# Designing a minibinder against a flavodoxin-like protein

A phenylalanine on a strand of the target offers a binder two kinds of contact: an aromatic ring to lean against and a backbone to hydrogen-bond with. The target is a flavodoxin-like fold domain-containing protein from Actinomycetes, and the design is an 83-residue minibinder. Every structure and binding outcome here is a computer prediction, and none comes from an assay.

Target sequence: MSSLVVVSHPDPGSLTQHAARSVAEALRATGEPVEFADLAAEGFDPSFGTADLDLFRGTGEMPDDVATEQRRIDRADHLVVVFPMYWWSFPALLKGWIDRVFVNHWAYEFSPGGSFEAKLGRLTVHLLVVAGDDAESFRRHGVDVAVGTQIERGIIEYCGATLGSTTFLYSSDTRSSEELATDVRRIAGDLTARIADHEPAAV

Starting binder: MKKRAGSVEAEVLELKKDRKTVEVVYRLRDGEKEVTGKFKAPRKVSSLVLHMKVSRIARHVGFPESEEDARIAIEELIKEAKR

Computed backbone of the complex, before any changes:
Amino acid sequence: MSSLVVVSHPDPGSLTQHAARSVAEALRATGEPVEFADLAAEGFDPSFGTADLDLFRGTGEMPDDVATEQRRIDRADHLVVVFPMYWWSFPALLKGWIDRVFVNHWAYEFSPGGSFEAKLGRLTVHLLVVAGDDAESFRRHGVDVAVGTQIERGIIEYCGATLGSTTFLYSSDTRSSEELATDVRRIAGDLTARIADHEPAAV
Amino acid sequence: MKKRAGSVEAEVLELKKDRKTVEVVYRLRDGEKEVTGKFKAPRKVSSLVLHMKVSRIARHVGFPESEEDARIAIEELIKEAKR
Repeated sequence: MSSLVVVSHPDPGSLTQHAARSVAEALRATGEPVEFADLAAEGFDPSFGTADLDLFRGTGEMPDDVATEQRRIDRADHLVVVFPMYWWSFPALLKGWIDRVFVNHWAYEFSPGGSFEAKLGRLTVHLLVVAGDDAESFRRHGVDVAVGTQIERGIIEYCGATLGSTTFLYSSDTRSSEELATDVRRIAGDLTARIADHEPAAV
Repeated sequence: MKKRAGSVEAEVLELKKDRKTVEVVYRLRDGEKEVTGKFKAPRKVSSLVLHMKVSRIARHVGFPESEEDARIAIEELIKEAKR
């Protein structure tokens, strides 16, 4: 089993970046291949532009930067996406990565004759979301339902991938560094164990 | 297997399904116009994802005066096929 950890946060010292590195380290400690993609440090361009639109319309080729990301995901059985909850959703950088990367001819095949086939059936996706608020507030206001609709179903299921887990690192604004570090270790361990459970039989 | 909505008829031409997935080759017909397409999804596809995909299909099959009828016919066809 190989994993790709994708992190979206502008500050390399952030809790989000720490959580992503901790997950990658825990996964590497199992002896499995792990790739790490720091979208902010790599300068990924999130802006859906004319080249992306041309591809969507069937009149253009896959942009080189998009194809590079697709090959990165193609090398993985598990995709772990680590991000802060901005405006109750993805931060713009990560949303743009989704917009430009999870497209026709790679994530799914849609033909103007009405044929549709999802193509990411071998991929398992895990979400690790850093949230400033607590679980009760999220449940009370339906944020967990919104993530289910927009991300789990609207993106992951739509492309045929398996949702492996959705984990929230709650109360990041109010908990001590020690409490958060303990939670990060627990989350990394739980995620590593879950990914190990999906390991295919030895070849 | 057939489903009709207004002037549009949807018919299964081929059906492959196992415990996890369903794959439907379908025909849509509206008068003399017809289109063949393929839909593959998990048996447990959510109503949201099904709606999104069939809406996209209906928009592109070229029945401009019966797009909603096409969407309904396909959606009902897939709902039955995946059972």

That phenylalanine is the target's Phe116. The binder's fourth strand pairs with its backbone, while the binder's helix lies across target Phe110, Phe116 and Tyr158. Each mutant is made from the running best, initially the starting binder, and compared with it.

## K20R and S46D

Binder Lys20 sits in a loop with no lasting target contact. Ser46, in the loop before the helix, rests against target Arg153 and hydrogen-bonds to Glu157. Once K20R and S46D are introduced, the design becomes a weaker binder in the prediction.

The mutant cannot be placed reliably on the target. Aspartate may be repelled by Glu157, though the replacements are not separated here.

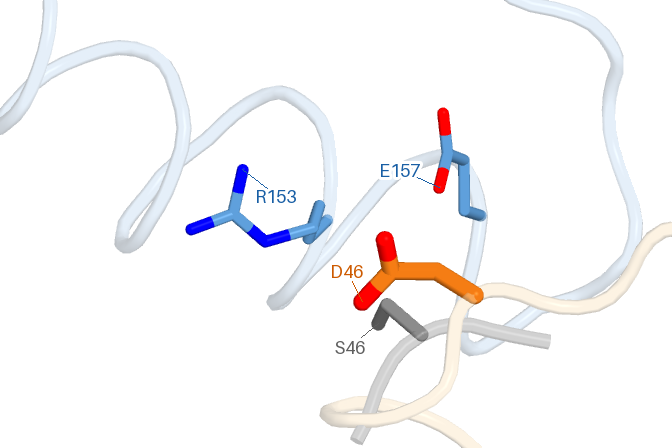
S46D beside target Arg153 and Glu157, with the old side chain gray, the new one orange and target residues blue. In every panel, a dashed line is a polar contact in that particular model; the text goes by what most predictions agree on, which may be fewer bonds.

## F39V

Phe39, on the binder's fourth strand, only grazes target Phe116. The F39V variant, set against the running best, is predicted to be a weaker binder.

Its placement is uncertain. Losing so faint a contact explains little, so perhaps valine is too small to support the strand.

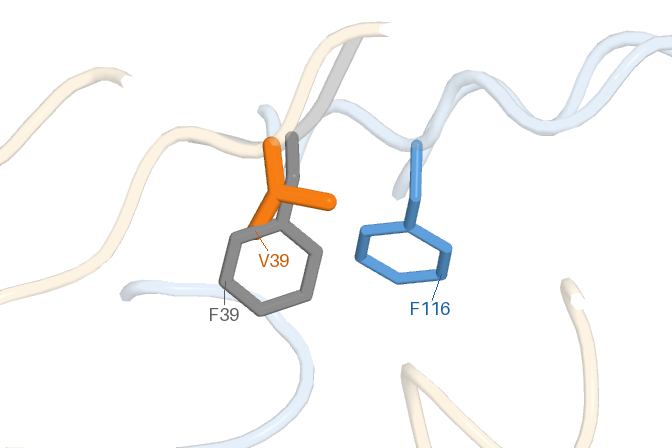
F39V near target Phe116.

## K20R and H60G

Binder Lys20 is off the interface, while His60, at the end of the helix, lies against target Phe110 and Pro112. The flag on K20R with H60G is a predicted affinity loss.

No dependable complex emerges. Glycine removes the ring and tends to loosen helices, either of which could contribute.

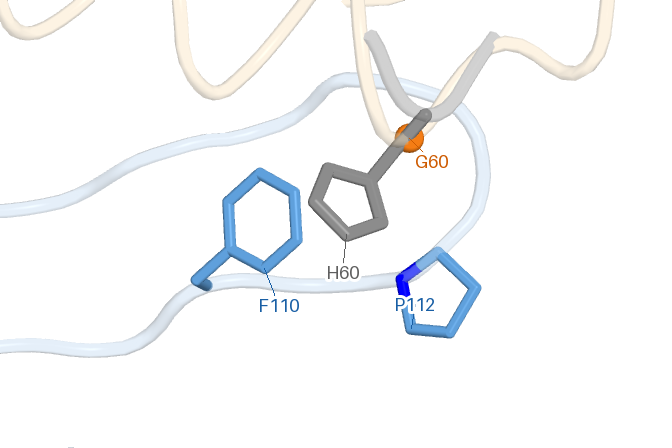
H60G beside target Phe110 and Pro112.

## A41I

Ala41, on the binder's fourth strand, makes no sustained contact with the target. Under A41I, predicted binding is worse.

The binding geometry is unresolved, and the contacts offer no explanation.

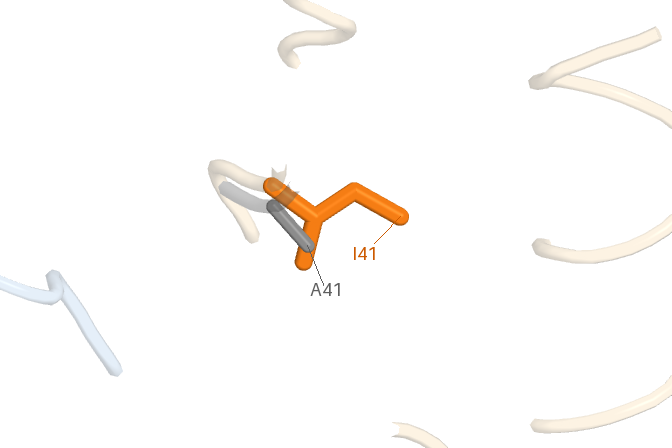
A41I, with no target residue close enough to draw.

## H60N

This time the binder's His60, the ring against target Phe110 and Pro112, changes alone. H60N renders the binder less potent in the prediction.

The mutant has no trustworthy placement. Asparagine keeps some of histidine's hydrogen-bonding ability but lacks its ring, suggesting that the flat surface matters.

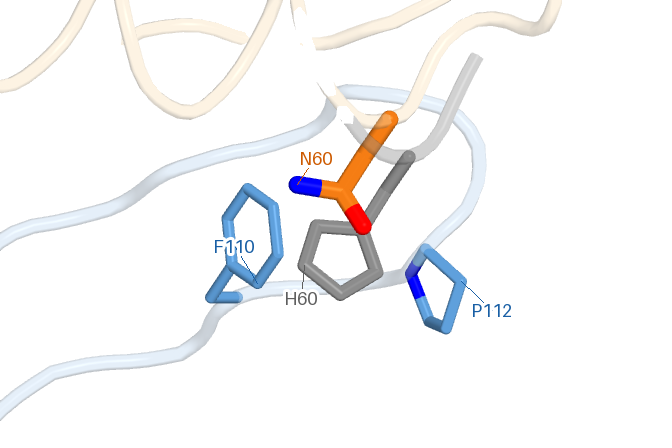
H60N beside target Phe110 and Pro112.

## Y26L and H60L

Tyr26, on the binder's third strand, hydrogen-bonds to the backbone of target Gly114, and His60 covers Phe110 and Pro112. The Y26L and H60L variant is predicted to engage the target less strongly than the running best.

The modelled complex is unreliable. Leucine can supply neither tyrosine's hydroxyl nor histidine's ring, and either loss could be responsible.

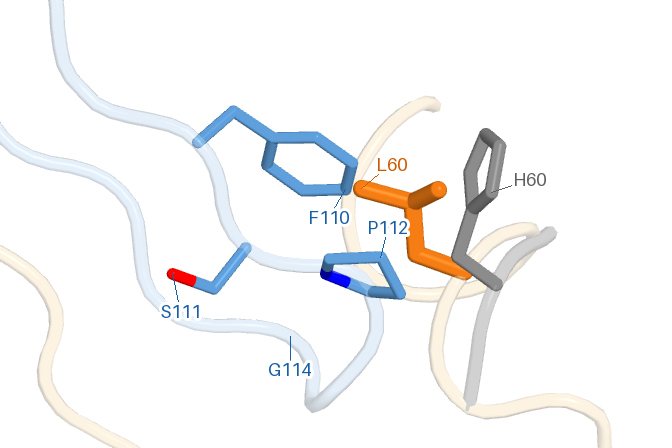
H60L, laid onto the earlier design's pose, with target Phe110, Ser111, Pro112 and Gly114.

## L48D, R56A and V61Q

On the binder's helix, Leu48 touches target Thr149, and Arg56 lies against Tyr108 and Phe110 while hydrogen-bonding to Tyr108 and Tyr158. Val61, in the following loop, brushes Gly113 and Gly114. With L48D, R56A and V61Q in place, the design becomes a weaker predicted binder.

Where it sits is unclear. Alanine cannot reach the aromatic residues as arginine does, a plausible cost among three simultaneous changes.

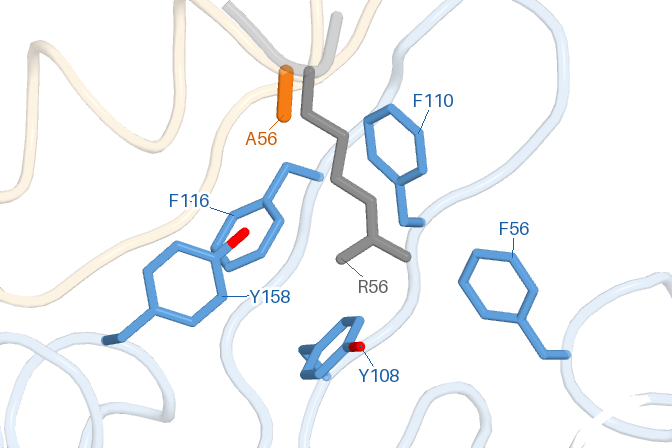
Binder R56A with target Phe56, Tyr108, Phe110, Phe116 and Tyr158.

## F39I and K40N

Binder Phe39 grazes target Phe116, while Lys40 pairs with the Phe116 backbone and rests on Glu117. Set against the running best, the F39I and K40N variant is a stronger predicted binder, and both replacements carry forward.

Ile39 still only skims Phe116. Asn40 keeps the old contacts and also touches Ala118, hydrogen-bonding to its backbone. Elsewhere, binder Lys38 meets Glu117, Glu23 comes near that same negative charge, and Lys53 loses its hydrogen bond to the Tyr158 backbone. The added link to Ala118 may help, as may isoleucine's preference for strands.

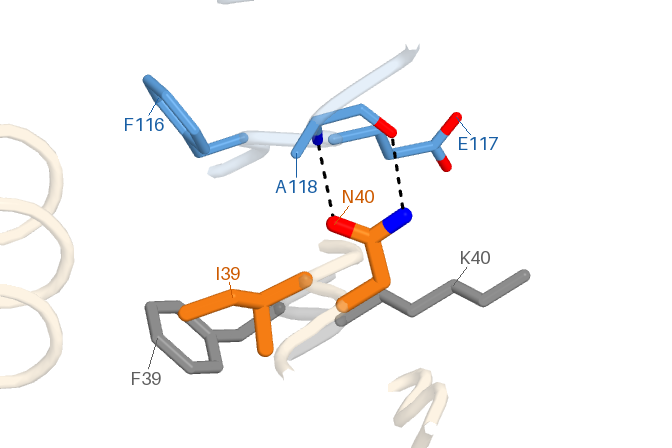
K40N and F39I with target Phe116, Glu117 and Ala118.

## K53I

Lys53, midway along the binder's helix, lies against target Phe116 and Tyr158. The flag on K53I is a large predicted affinity gain, and this mutant becomes the running best.

Ile53 touches the same rings. The likely advantage is that a hydrophobic side chain fills this aromatic site without burying a charge. Binder Asn40 also gains backbone pairing with Ala118, and Glu23 is no longer close to Glu117, although the Val35 contact with target Gly113 and the Lys38 contact with Glu117 lapse.

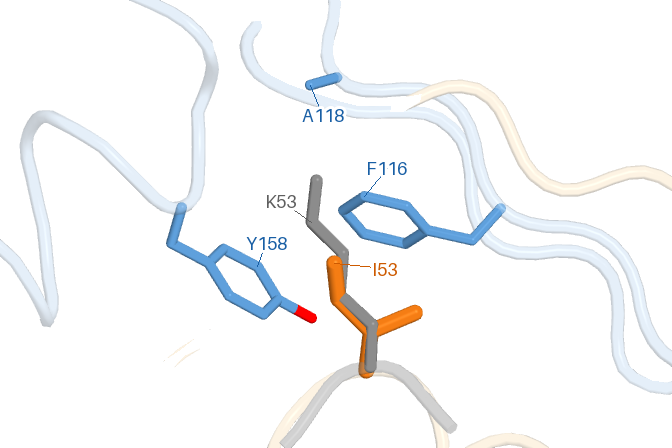
K53I with target Phe116, Ala118 and Tyr158.

## L48D and V61A

Binder Leu48 now only brushes target Thr149 and Arg153, and Val61 skims Pro112, Gly113 and Gly114. Under L48D and V61A, modelled binding is worse.

Asp48 forms a salt bridge with Arg153, Ala61 loses touch with the target, and binder Pro42 reaches Gly160. An exposed salt bridge may not repay the cost of stripping water from its charges, but neither replacement is isolated.

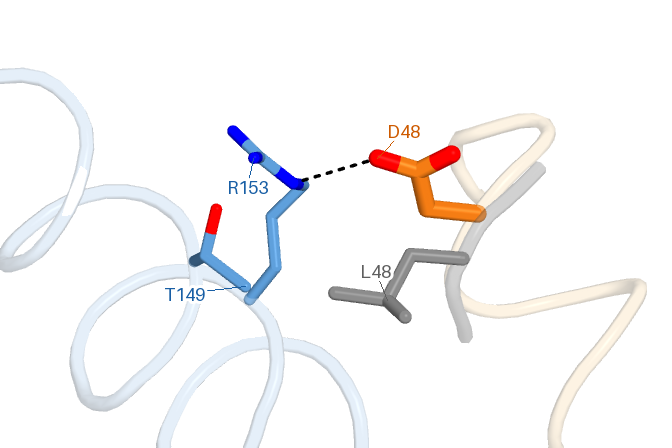
L48D beside target Thr149 and Arg153.

## K20R

Binder Lys20 still has no regular partner on the target. K20R alone leaves the binder about as potent as before in the prediction, and is not kept.

Arg20 hydrogen-bonds to the backbone of target Gly121, probably too peripheral a contact to matter. This hints that S46D and H60G drove the earlier losses, although the background has changed.

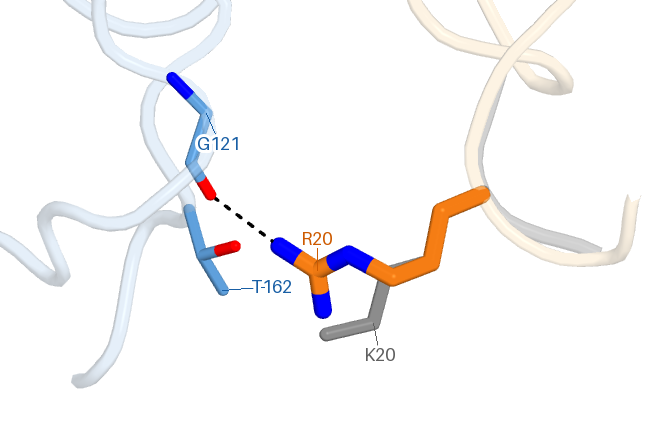
K20R near target Gly121 and Thr162.

## V22I, S46D and V61A

Val22, on the binder's third strand, is off the interface. Ser46 hydrogen-bonds to target Glu157, and Val61 skims the Pro112 to Gly114 loop. The V22I, S46D and V61A variant is predicted to engage the target far less strongly than the running best.

Ile22 and Ala61 make no steady contact, while binder Pro42 meets Gly160 and Leu48 meets Arg153. Asp46 forms a salt bridge with Arg153, but gives up the hydrogen bonds to Glu157 and puts a negative charge beside it. That trade probably contributes to the loss.

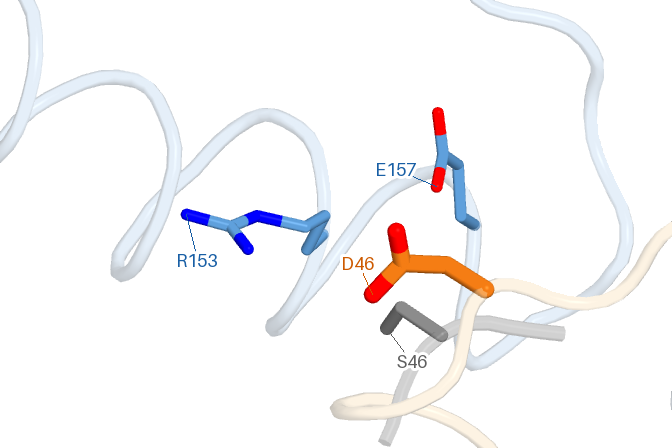
S46D with target Arg153 and Glu157.

## V54L and V61A

Val54, on the binder's helix, has no lasting target contact, and Val61 lightly touches the target's Pro112 to Gly114 loop. Once V54L and V61A are introduced, the design becomes a much weaker predicted binder.

Neither new residue holds a contact, so the interface does little to explain the size of the drop. Leucine might disturb the binder's own packing.

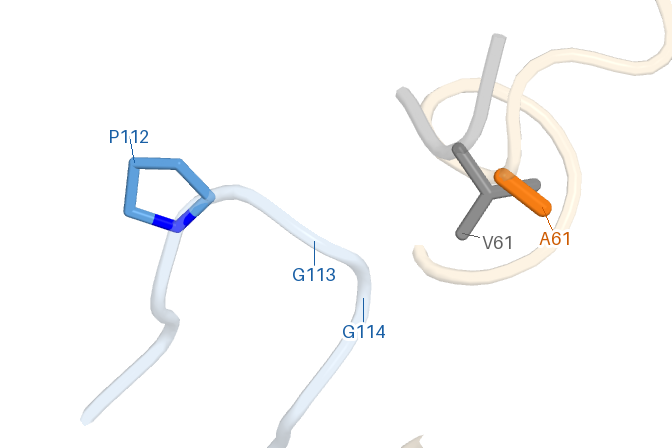
V61A near target Pro112, Gly113 and Gly114.

## S46R, I53L and V61F

Binder Ser46 hydrogen-bonds to target Glu157, Ile53 sits against Phe116 and Tyr158, and Val61 grazes the Pro112 to Gly114 loop. The S46R, I53L and V61F variant, set against the running best, is a far weaker binder in the model.

It cannot be positioned with confidence. Two side chains grow and one changes its branching, so poor fit is plausible at any of them.

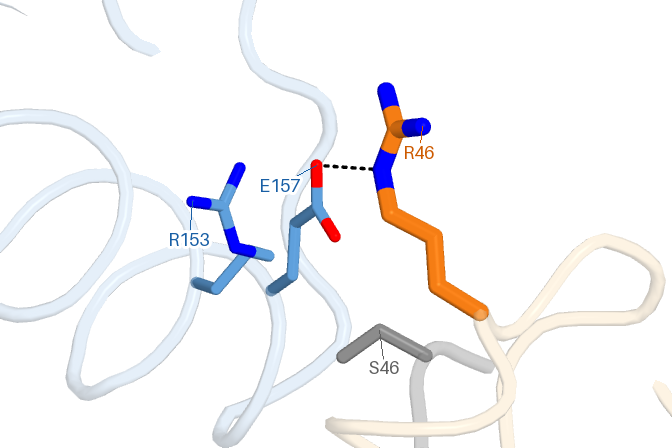
S46R beside target Arg153 and Glu157.

## T36Q, K44E and R56M

Binder Thr36, on the fourth strand, brushes target Gly113, and the loop residue Lys44 brushes Glu157. Arg56 here rests on Phe110. The flag on T36Q, K44E and R56M is a predicted affinity loss.

Gln36 and Glu44 keep those faint contacts, and Met56 touches both Phe110 and Phe116. Methionine gives up arginine's attraction to aromatic rings as a cation, and Glu44 brings an acid near Glu157. Either could outweigh the added packing.

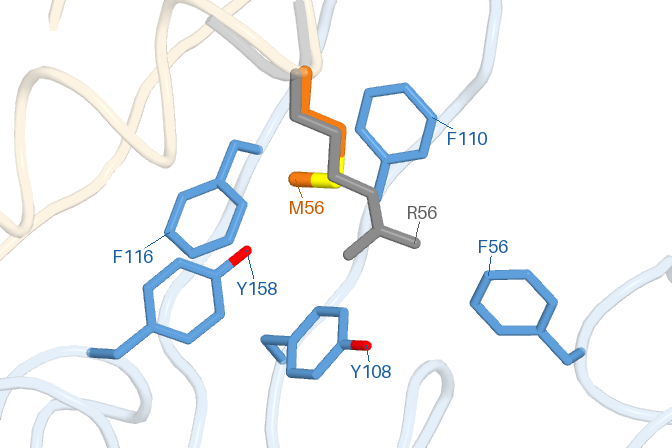
Binder R56M with target Phe56, Tyr108, Phe110, Phe116 and Tyr158.

## K38Y, N40F and S46F

Binder Lys38 hydrogen-bonds through its backbone to target Ser115 and Phe116. Asn40 pairs with Phe116 and Ala118 and touches Glu117, while Ser46 holds Glu157. Under K38Y, N40F and S46F, predicted binding is far worse.

No credible arrangement is found. Three bulky rings may crowd these polar contacts, and phenylalanine has no hydroxyl to offer Glu157.

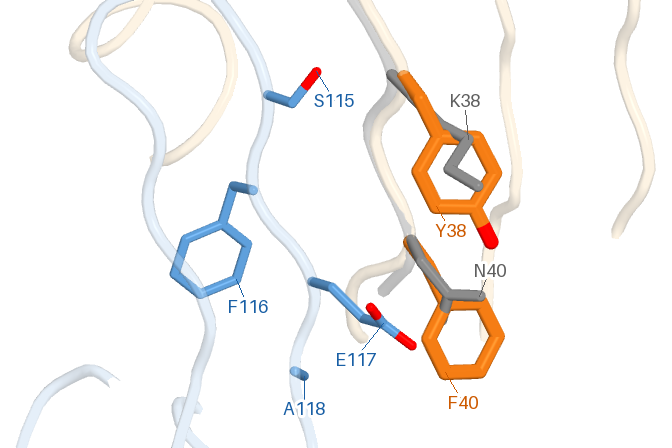
N40F and K38Y with target Ser115, Phe116, Glu117 and Ala118.

## N40K, A41I and V61A

Binder Asn40 pairs with target Phe116 and Ala118 and rests on Glu117. Ala41 has no steady contact, and Val61 skims the Pro112 to Gly114 loop. Together, N40K, A41I and V61A render the binder more potent in the prediction, and all three carry forward.

The restored Lys40 keeps the backbone pairing and adds a salt bridge to Glu117. Ile41 reaches Phe116, and Ala61 grazes Gly113 and Gly114. Binder Val35, Pro42 and Leu48 also settle against Gly113, Gly160 and Arg153, respectively. The salt bridge and added packing may explain the gain. Because A41I alone lost on the starting binder, and V61A appeared in three losing mutants, their value seems to depend on context.

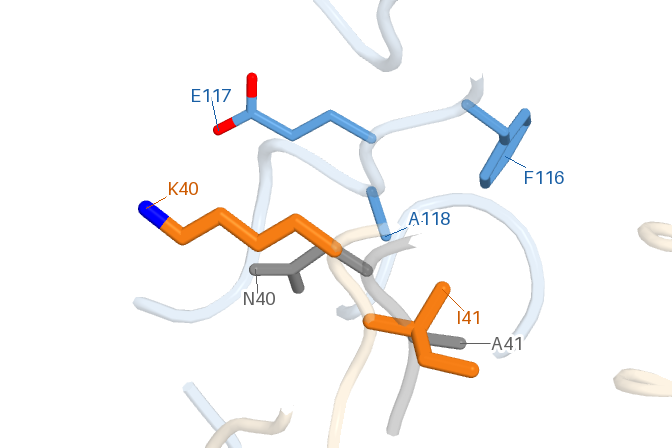
N40K and A41I with target Phe116, Glu117 and Ala118.

## G37V, I39F and V45K

On the binder's fourth strand, Gly37 lightly touches target Gly113 to Ser115, and Ile39 brushes Gly114 and Phe116. The loop residue Val45 grazes Glu157. The G37V, I39F and V45K variant is predicted to engage the target far less strongly than the running best.

Its binding mode is uncertain. Added bulk at binder positions 37 and 39 may disrupt the strand pairing, though V45K could also contribute.

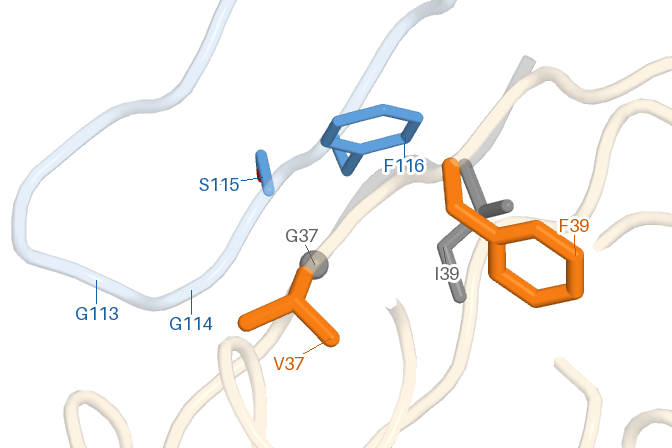
G37V and I39F with target Gly113, Gly114, Ser115 and Phe116.

## The final design and what the target wants

The overall best is the N40K, A41I and V61A mutant, which differs from the start by F39I, A41I, K53I and V61A. It is predicted to bind far better than the starting design, with a confidently modelled interface.

Final binder: MKKRAGSVEAEVLELKKDRKTVEVVYRLRDGEKEVTGKIKIPRKVSSLVLHMIVSRIARHAGFPESEEDARIAIEELIKEAKR

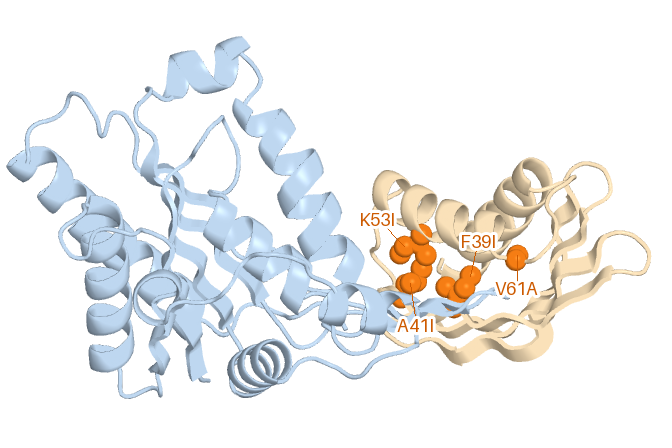
The final complex, with the target pale blue, the binder pale orange and side chains that differ from the start as orange spheres.

The predictions favor a hydrophobic center against target Phe116 and Tyr158. Isoleucine at binder position 53 has the clearest support, with Val49, Met52, Ile57 and, in this background, Ile41 around it. Alongside, binder positions 38 and 40 pair with the target's strand, where Lys40 also complements Glu117.

At the rim, the predictions favor keeping the binder's small, polar Ser46 for Glu157, the His60 ring for Phe110 and Pro112, Arg56 for the aromatic cluster, and Tyr26 for the Gly114 backbone. Of these, only His60 was changed alone.

They disfavor lysine at binder position 53 and valine at 39. On the less direct evidence of combined replacements, they also disfavor added bulk at 37, 38 and 46, and aspartate at 46 or 48, even when it forms a salt bridge with target Arg153.